An arginine on a strand of the target, the DUF1697 domain-containing protein from Nakamurella antarctica, gave this site its most distinctive side chain. Loops rich in glycine and asparagine lay nearby, and the binder was a 65-residue, three-helix miniprotein. All structures and outcomes here were computed, not measured, and real binding may differ.

Target: MSRPPQHTSLRHGTMAPMTTYVALLRAVNVGGAKVSMTALREIALRQGWTNVSTYINSGNLLFDSLDGPIRAADLVSSGIEAAIDRHVAVVVRTPDQLAATLERSRELFAHDDDKHVAIAFLDRPVQPASLGQYDLERYVVDGAQVHLLYPTGLGNSKLTTPLIEKKLDAVATTRGRKTVMALVARASKQA

Starting binder: EEEEDEEELIYELLYEEFRRFFWYYKKYGEEGDGKSLKELEKLIEKFEDYFDFDEIEEFLRMLRR

In silico complex, binder last:
Amino acid sequence: MSRPPQHTSLRHGTMAPMTTYVALLRAVNVGGAKVSMTALREIALRQGWTNVSTYINSGNLLFDSLDGPIRAADLVSSGIEAAIDRHVAVVVRTPDQLAATLERSRELFAHDDDKHVAIAFLDRPVQPASLGQYDLERYVVDGAQVHLLYPTGLGNSKLTTPLIEKKLDAVATTRGRKTVMALVARASKQA
Amino acid sequence: EEEEDEEELIYELLYEEFRRFFWYYKKYGEEGDGKSLKELEKLIEKFEDYFDFDEIEEFLRMLRR
């Protein structure tokens, strides 16, 4: 298959496709390490990224980038570490990945209140594994996500993000389904 | 955007009030008064829409140390 050569373009005028990402930062503001929403947006803008915004707090960053997802996650994490001298784990997703995750969550927990449902986003795909047995909580380990149900809320649960990370040997960033719904809406409109 | 700046201000105000409230109850509402701990847990749940799941989880974990 033959195509004519593209015209040489100025660096600023290139029409290369941008990818929309949502960066999910692991629990950044608890303890002593705090990144403001303004600082997080500035870190992204310094990468040359566009359509930069945050949602709820500094834990959810939206942006358009030419970088692949692994490099984008590394650039956010490195930018934060440079700013506050602390490592913050970062997981990134595209709008399509978030939408697919939300669809799967609704298949698994169709009759459950959104506030009782959460998703742990992993930094890598994992094989199904046991996270333990629980009287009330339910979970499904599904590739690069863990779907979670807390029928009576998070309260006393021992099915926690640190436990998930330990059992699966992966980084996890966990969000409630209501938050994922909002992120899908915002990120899909941007994409 | 102006909405993001307002949301950040609201979040910062809630976070600081919650942090002060949290440390007050941890210091003065400990196990000798289980009622105070339950009230703090209810407050965390009331404000859960303003924090990510990870943050709420860590707050609760700190209460139970």

That arginine, R175, initially met binder residues D52, F53 and D54. The binder's first helix lay by target M37, T38 and R41, while its third reached target V30, L154 and T161. Each variant was built on, and compared with, the best design so far.

## Variant 1

Per the model, E16D, D52F and R64G probably lowered affinity. No reliable pose emerged, so only the old contacts offered clues. Binder D52 had bonded to target N60 and R175, E16 had paired with target K34, and R64 had hydrogen-bonded to target G155 and N156. Phenylalanine and glycine cannot make such side-chain bonds, which may explain the drop.

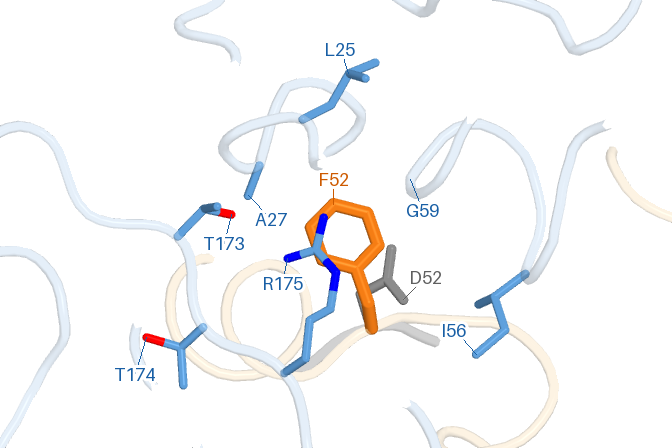
D52F near target I56, T174 and R175, with the old side chain gray, the new one orange and target residues blue. These views use one predicted model apiece and draw its polar contacts as dashes; the discussion ignores those that don't recur across predictions.

## Variant 2

D52N, F53V and F59L gave a predicted affinity gain and were carried forward. Binder N52 gave up the salt bridge but hydrogen-bonded to target N57, N60 and R175, suggesting that a neutral polar group sufficed. The smaller V53 still rested against target L154, T174 and R175, while L59 only grazed target V30. Binder L40 and E41 also reached the target's G153–G155 loop. No single change could be credited.

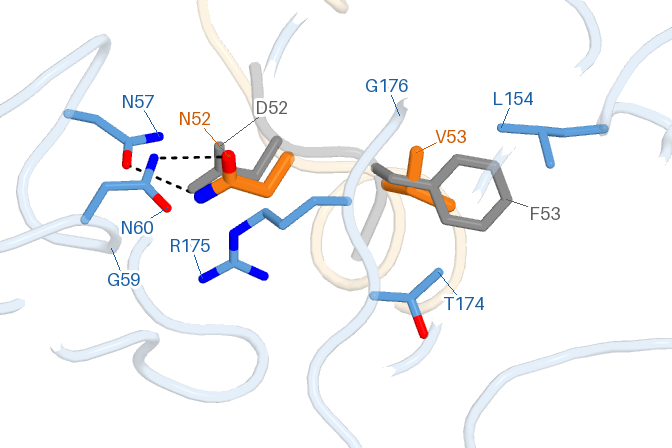
D52N and F53V beside target N57, N60, L154 and R175.

## Variant 3

Here E4I and E41K were examined. Predicted binding was diminished. Binder E41 had hydrogen-bonded to the backbone of target L154 and G155, whereas lysine bonded to target N156 instead. A carboxylate can accept bonds from backbone NH groups and lysine cannot, a plausible cause. Binder I4 lost the faint contact E4 had with target M37.

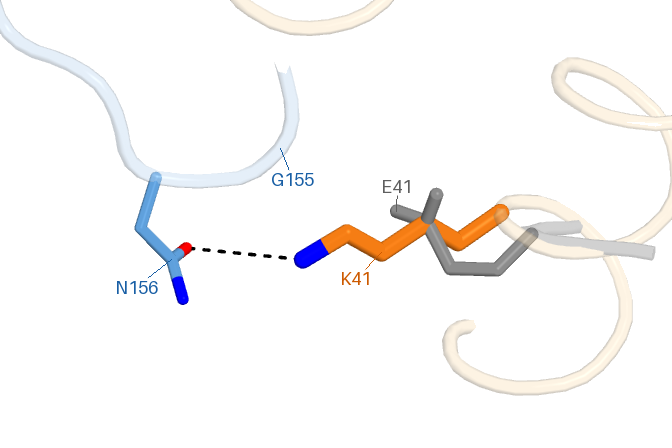
E41K by target G155 and N156, with the old binder overlaid on the new pose.

## Variant 4

The model suggested that Y11F, E31Q and F51W reduced affinity. Binder F11 kept its contact with target N29 and added N57, position 31 stayed clear of the target, and W51 skimmed target I56 and N57 as before. Binder L40 left target G155, but the contacts offered little other explanation.

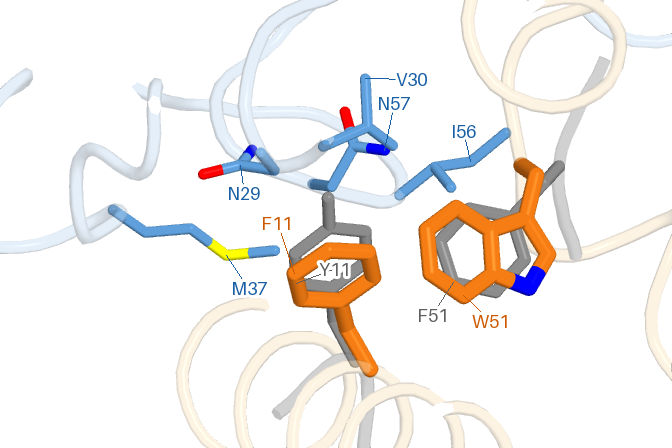
Y11F and F51W near target N29, I56 and N57, with the old binder overlaid on the new pose.

## Variant 5

With I44L and E55V came a large predicted affinity loss, and the binder could not be placed reliably. Binder I44 had leaned on target L154. E55 had lain along the target's A27–V30 loop, hydrogen-bonding to N29 and also to N57. Valine has no polar group to do that, though the reshaped side chain at 44 may have contributed too.

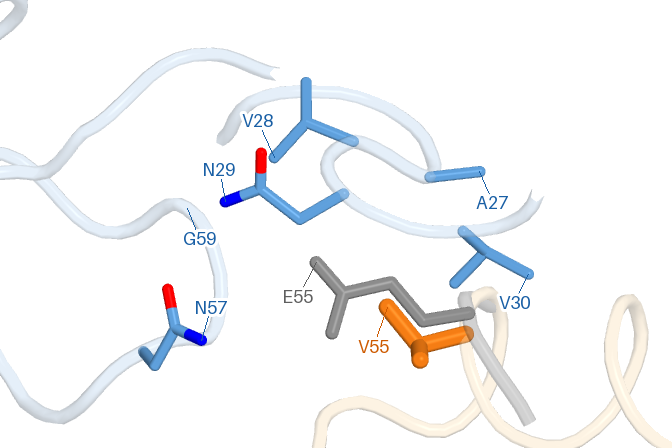
E55V beside target A27, V28, N29, V30 and N57.

## Variant 6

G32A, L40I and F51W were examined next. Modelled binding was greatly diminished. Binder I40 lost the contact with target G155, and neighboring E41 lost its backbone bonds to that loop. Branching near the backbone may have made isoleucine a poor fit. A32 stayed off the target, and W51 merely brushed target N57.

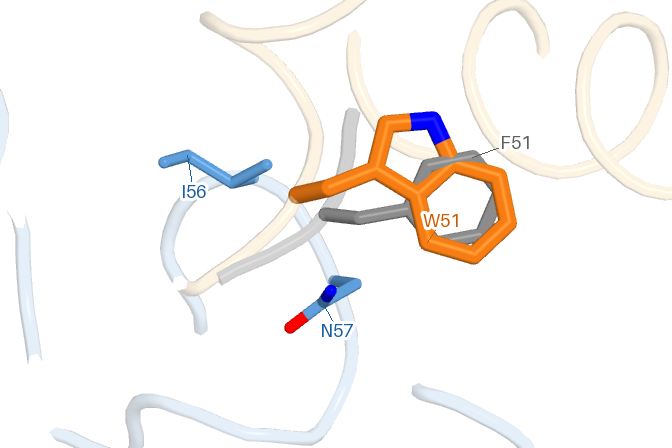
F51W near target I56 and N57.

## Variant 7

Per the model, I44V and D54N probably cut affinity sharply, and no dependable pose remained. Binder D54 had bonded to the backbone of target T174 and formed a salt bridge with R175. With position 52 already neutral, asparagine removed the remaining acid paired with that arginine. Valine may also have been too short to reach target L154.

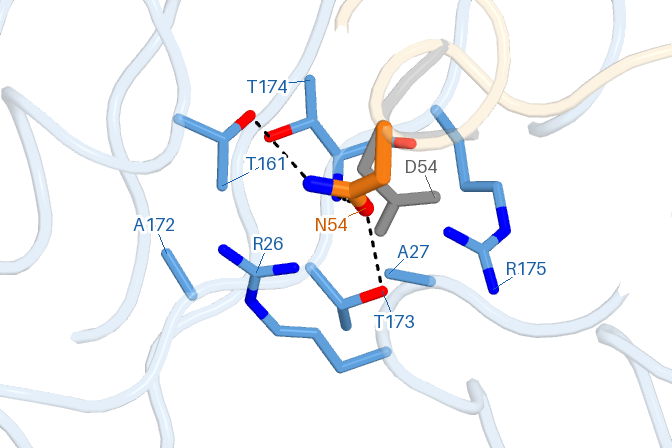
D54N among target T161, T173, T174 and R175.

## Variant 8

E45D, E48L and L60I produced a predicted gain in affinity and were kept. Binder D45 retained the salt bridge to target K115, while L48 and I60 touched the target only lightly. Elsewhere, binder D54 gained a hydrogen bond to target T173, and E55 one to the backbone of target V28. The benefit may therefore have been indirect, through better seating of the third helix.

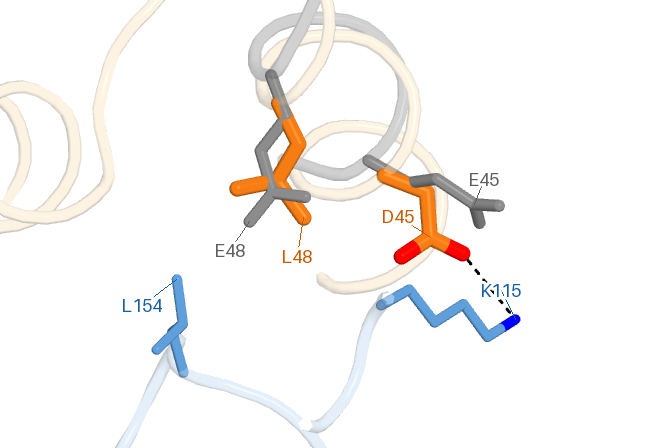
E48L and E45D near target K115 and L154.

## Variant 9

Here D45Y, D49Y and V53T were tried. Expected binding fell steeply, with no trustworthy pose. Binder D45 and D49 had paired with target K115 and K178, and tyrosines could not replace those charges. Threonine matches valine in shape but would bring a hydroxyl toward the greasy target L154. Either effect could have mattered.

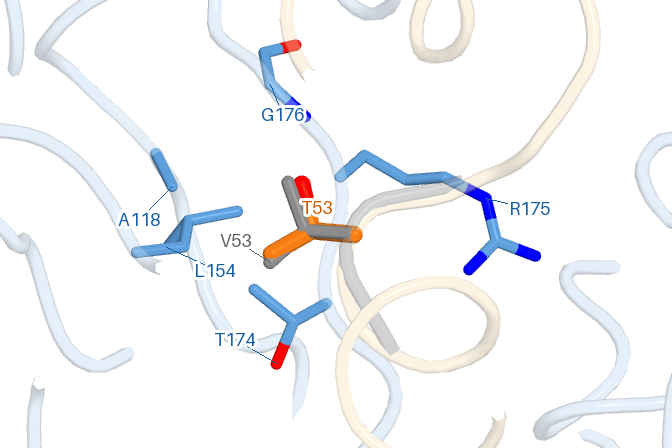
V53T beside target A118, L154, T174 and R175.

## Variant 10

By the model's estimate, E55Q, E57G and I60V lowered affinity severely, leaving the pose unresolved. Binder E55 had bonded to target V28 and N29, and E57 to both the backbone and side chain of target T161. Neutralizing one and removing the other's side chain probably weakened the third helix's hold. I60 had only grazed target G155.

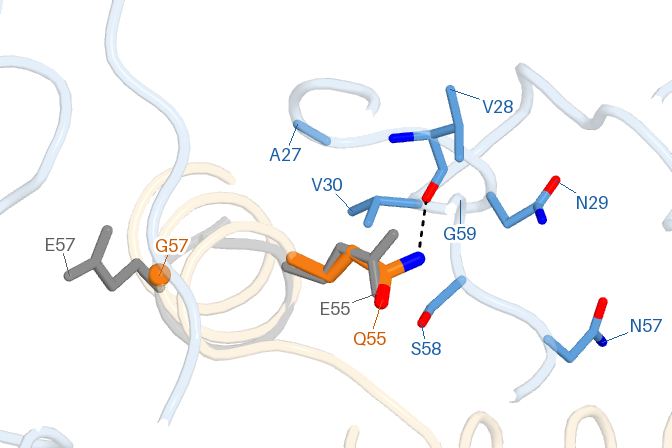
E55Q and E57G, with target A27, V28, N29 and V30.

## Variant 11

E8Q, Y11R and E41S showed a large predicted affinity loss. Binder Q8 and R11 both made firmer contact with target N57, but S41 lost the backbone bonds to target L154 and G155, and L40 lost G155 too. Serine was probably too short to hold this loop, and the new contacts apparently did not compensate.

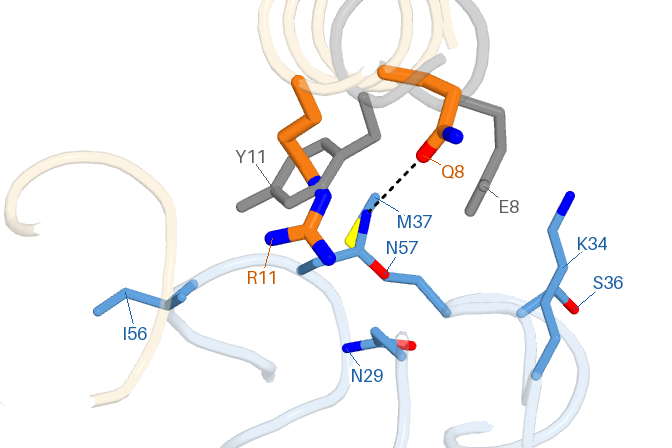
Y11R and E8Q near target N29, M37 and N57.

## Variant 12

Y11R and E41S were examined again, now with N52K. Predicted binding was strongly diminished. Binder N52 had hydrogen-bonded to target N60 and R175, whereas lysine bonded to the backbone of target L25 and put a positive charge beside R175. Binder D54 also lost its main-chain bond with target T174. Repulsion was plausible but unproven, since the other two changes had already fared badly without N52K.

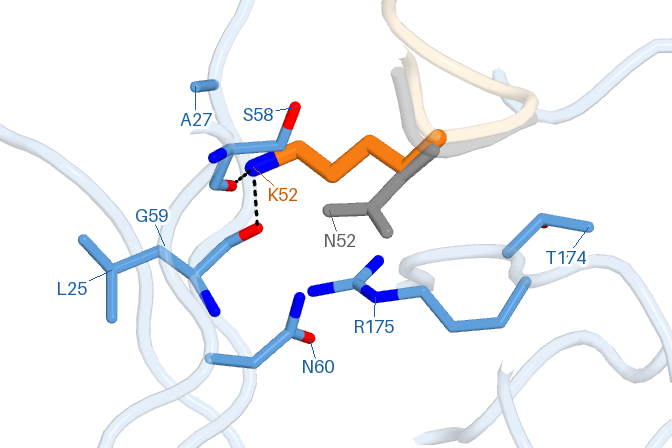
N52K among target L25, A27, N60 and R175.

## Variant 13

Per the model, E4D and E7L probably boosted affinity, and this became the best design so far. In the preceding design's pose, binder E4 had bonded to target T38 and R41. The shorter D4 gave up R41 but kept T38, and added contact with target S36 and a bond to the M37 backbone. Aspartate suits such exposed backbone at the start of a helix. Binder L7 lay against target M37 and N57, offering the methionine a nonpolar partner. Either change could have supplied the gain.

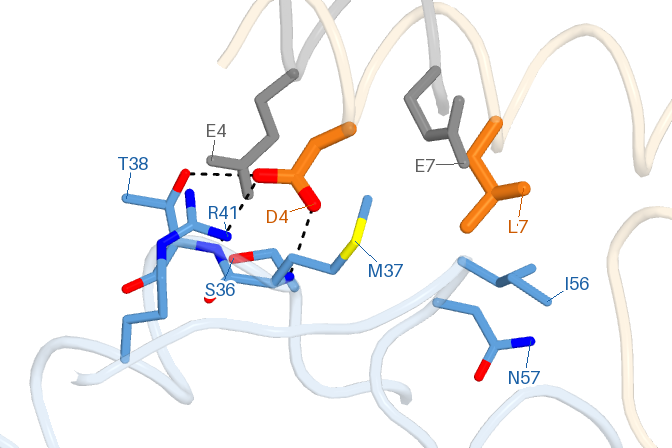
E4D and E7L beside target S36, M37, T38, R41 and N57.

## Variant 14

E1N and Y15S led to a predicted affinity loss. Binder N1 touched target T38 but lacked the backbone hydrogen bond E1 had made. Position 15 had no lasting target contact either way. Binder L40, F51 and E55 also lost contacts, perhaps through a shift in pose, but the cause was unclear.

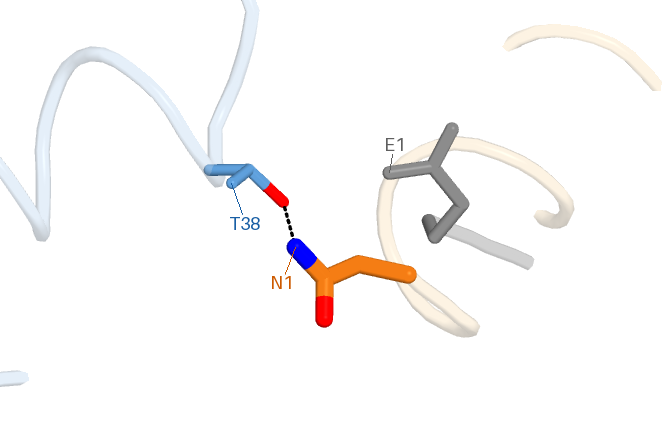
E1N next to target T38.

## Variant 15

Here E2K and L37F were examined. Modelled binding was essentially unaffected, and neither was kept. Binder position 2 remained off the target. F37 touched target N156, as leucine had, and also reached T152, suggesting room for a ring without a clear benefit.

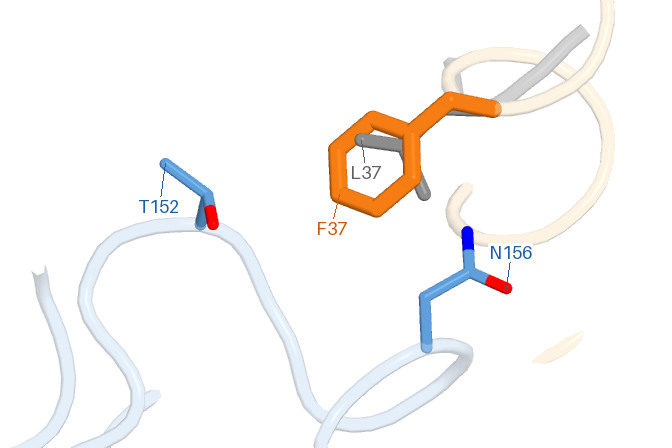
L37F beside target T152 and N156.

## Variant 16

According to the model, G29E, L37F and M62E likely reduced affinity. Binder E29 stayed off the target, E62 still touched target G31, and F37 met target T152 but not N156. Binder D4 lost its hold on target M37 and T38. Since L37F had been tolerated alongside E2K, the other changes were likelier causes, perhaps because replacing glycine strained a binder loop.

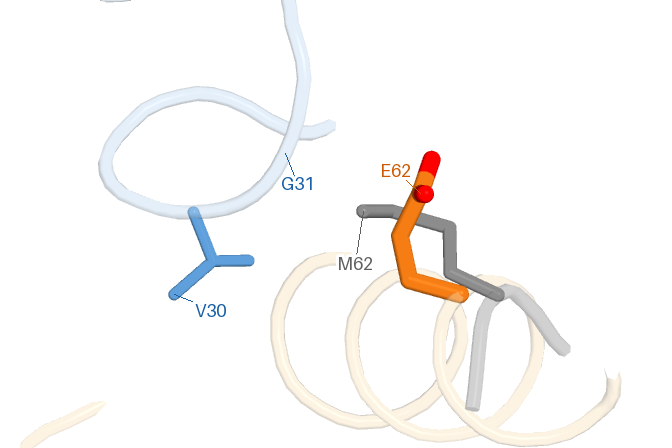
M62E near target V30 and G31.

## Variant 17

I44G, I56A and E57Q brought a large predicted loss of affinity, with no credible placement of the binder. Binder I44 had covered target L154 and I56 had brushed it, so shrinking both probably left that leucine without a partner. Q57 also removed the charge from the group bonded to target T161.

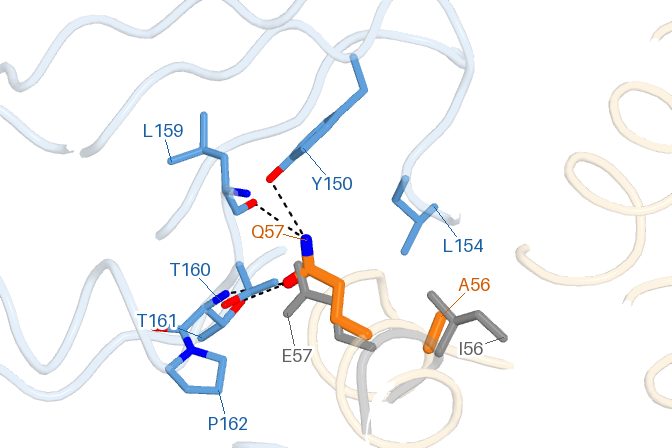
E57Q and I56A near target L154, T160 and T161.

## Variant 18

Here E55D, E57Q and R64D were tested. Computed binding was greatly diminished. The shorter binder D55 kept its bond to the target V28 backbone but lost N29. D64 lost the bonds to target G155 and N156. Q57 still bonded to target T161 and added Y150, so the contacts pointed more toward positions 55 and 64, without isolating either.

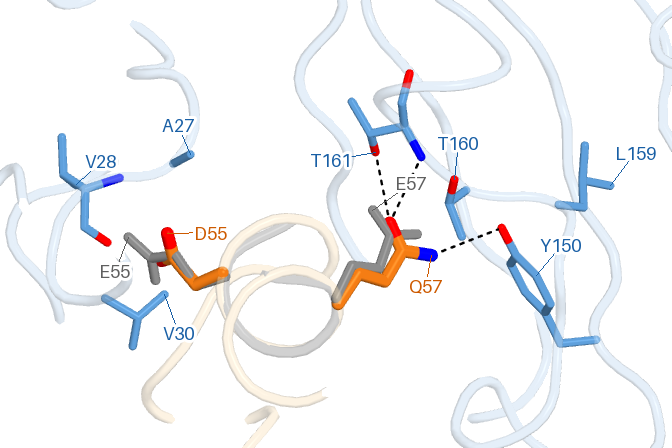
E57Q and E55D with target V28, V30, Y150 and T161.

## The resulting design and the target's preferences

Variant 13 was the overall best, with a confidently modelled interface and far better predicted binding than the start. It carried E4D, E7L, E45D, E48L, D52N, F53V, F59L and L60I.

Final binder: EEEDDELELIYELLYEEFRRFFWYYKKYGEEGDGKSLKELEKLIDKFLDYFNVDEIEELIRMLRR

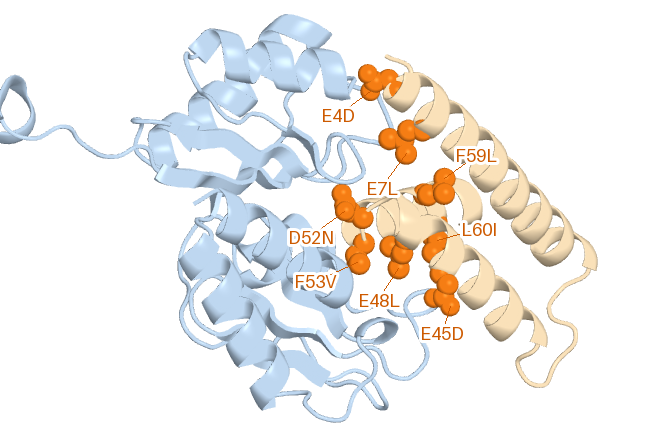
The final complex, with the target pale blue, the binder pale orange and side chains that differ from the start as orange spheres.

Because changes always came in groups, the preferences at individual positions were inferences. At the center, the predictions favored binder N52 as a neutral hydrogen-bonding partner for target R175, a compact nonpolar V53 against target L154, and an acidic D54 for target T174 and R175. Full-length glutamates at binder 55 and 57 suited the target's A27–V30 loop and T161, respectively.

Along the target's G153–N156 loop, they favored binder L40 and I44 for nonpolar contact, with E41 and R64 bonding to the backbone. At the edges, they favored an acid at binder 45 for target K115, and D4 with L7 around target M37 and T38.

The predictions argued against neutralizing binder 54, 55 or 57, shortening 41, 55 or 64, reshaping I44, or placing an aromatic or positive side chain at 52. New contacts elsewhere generally did not rescue variants that gave up hydrogen bonds to the target's backbone.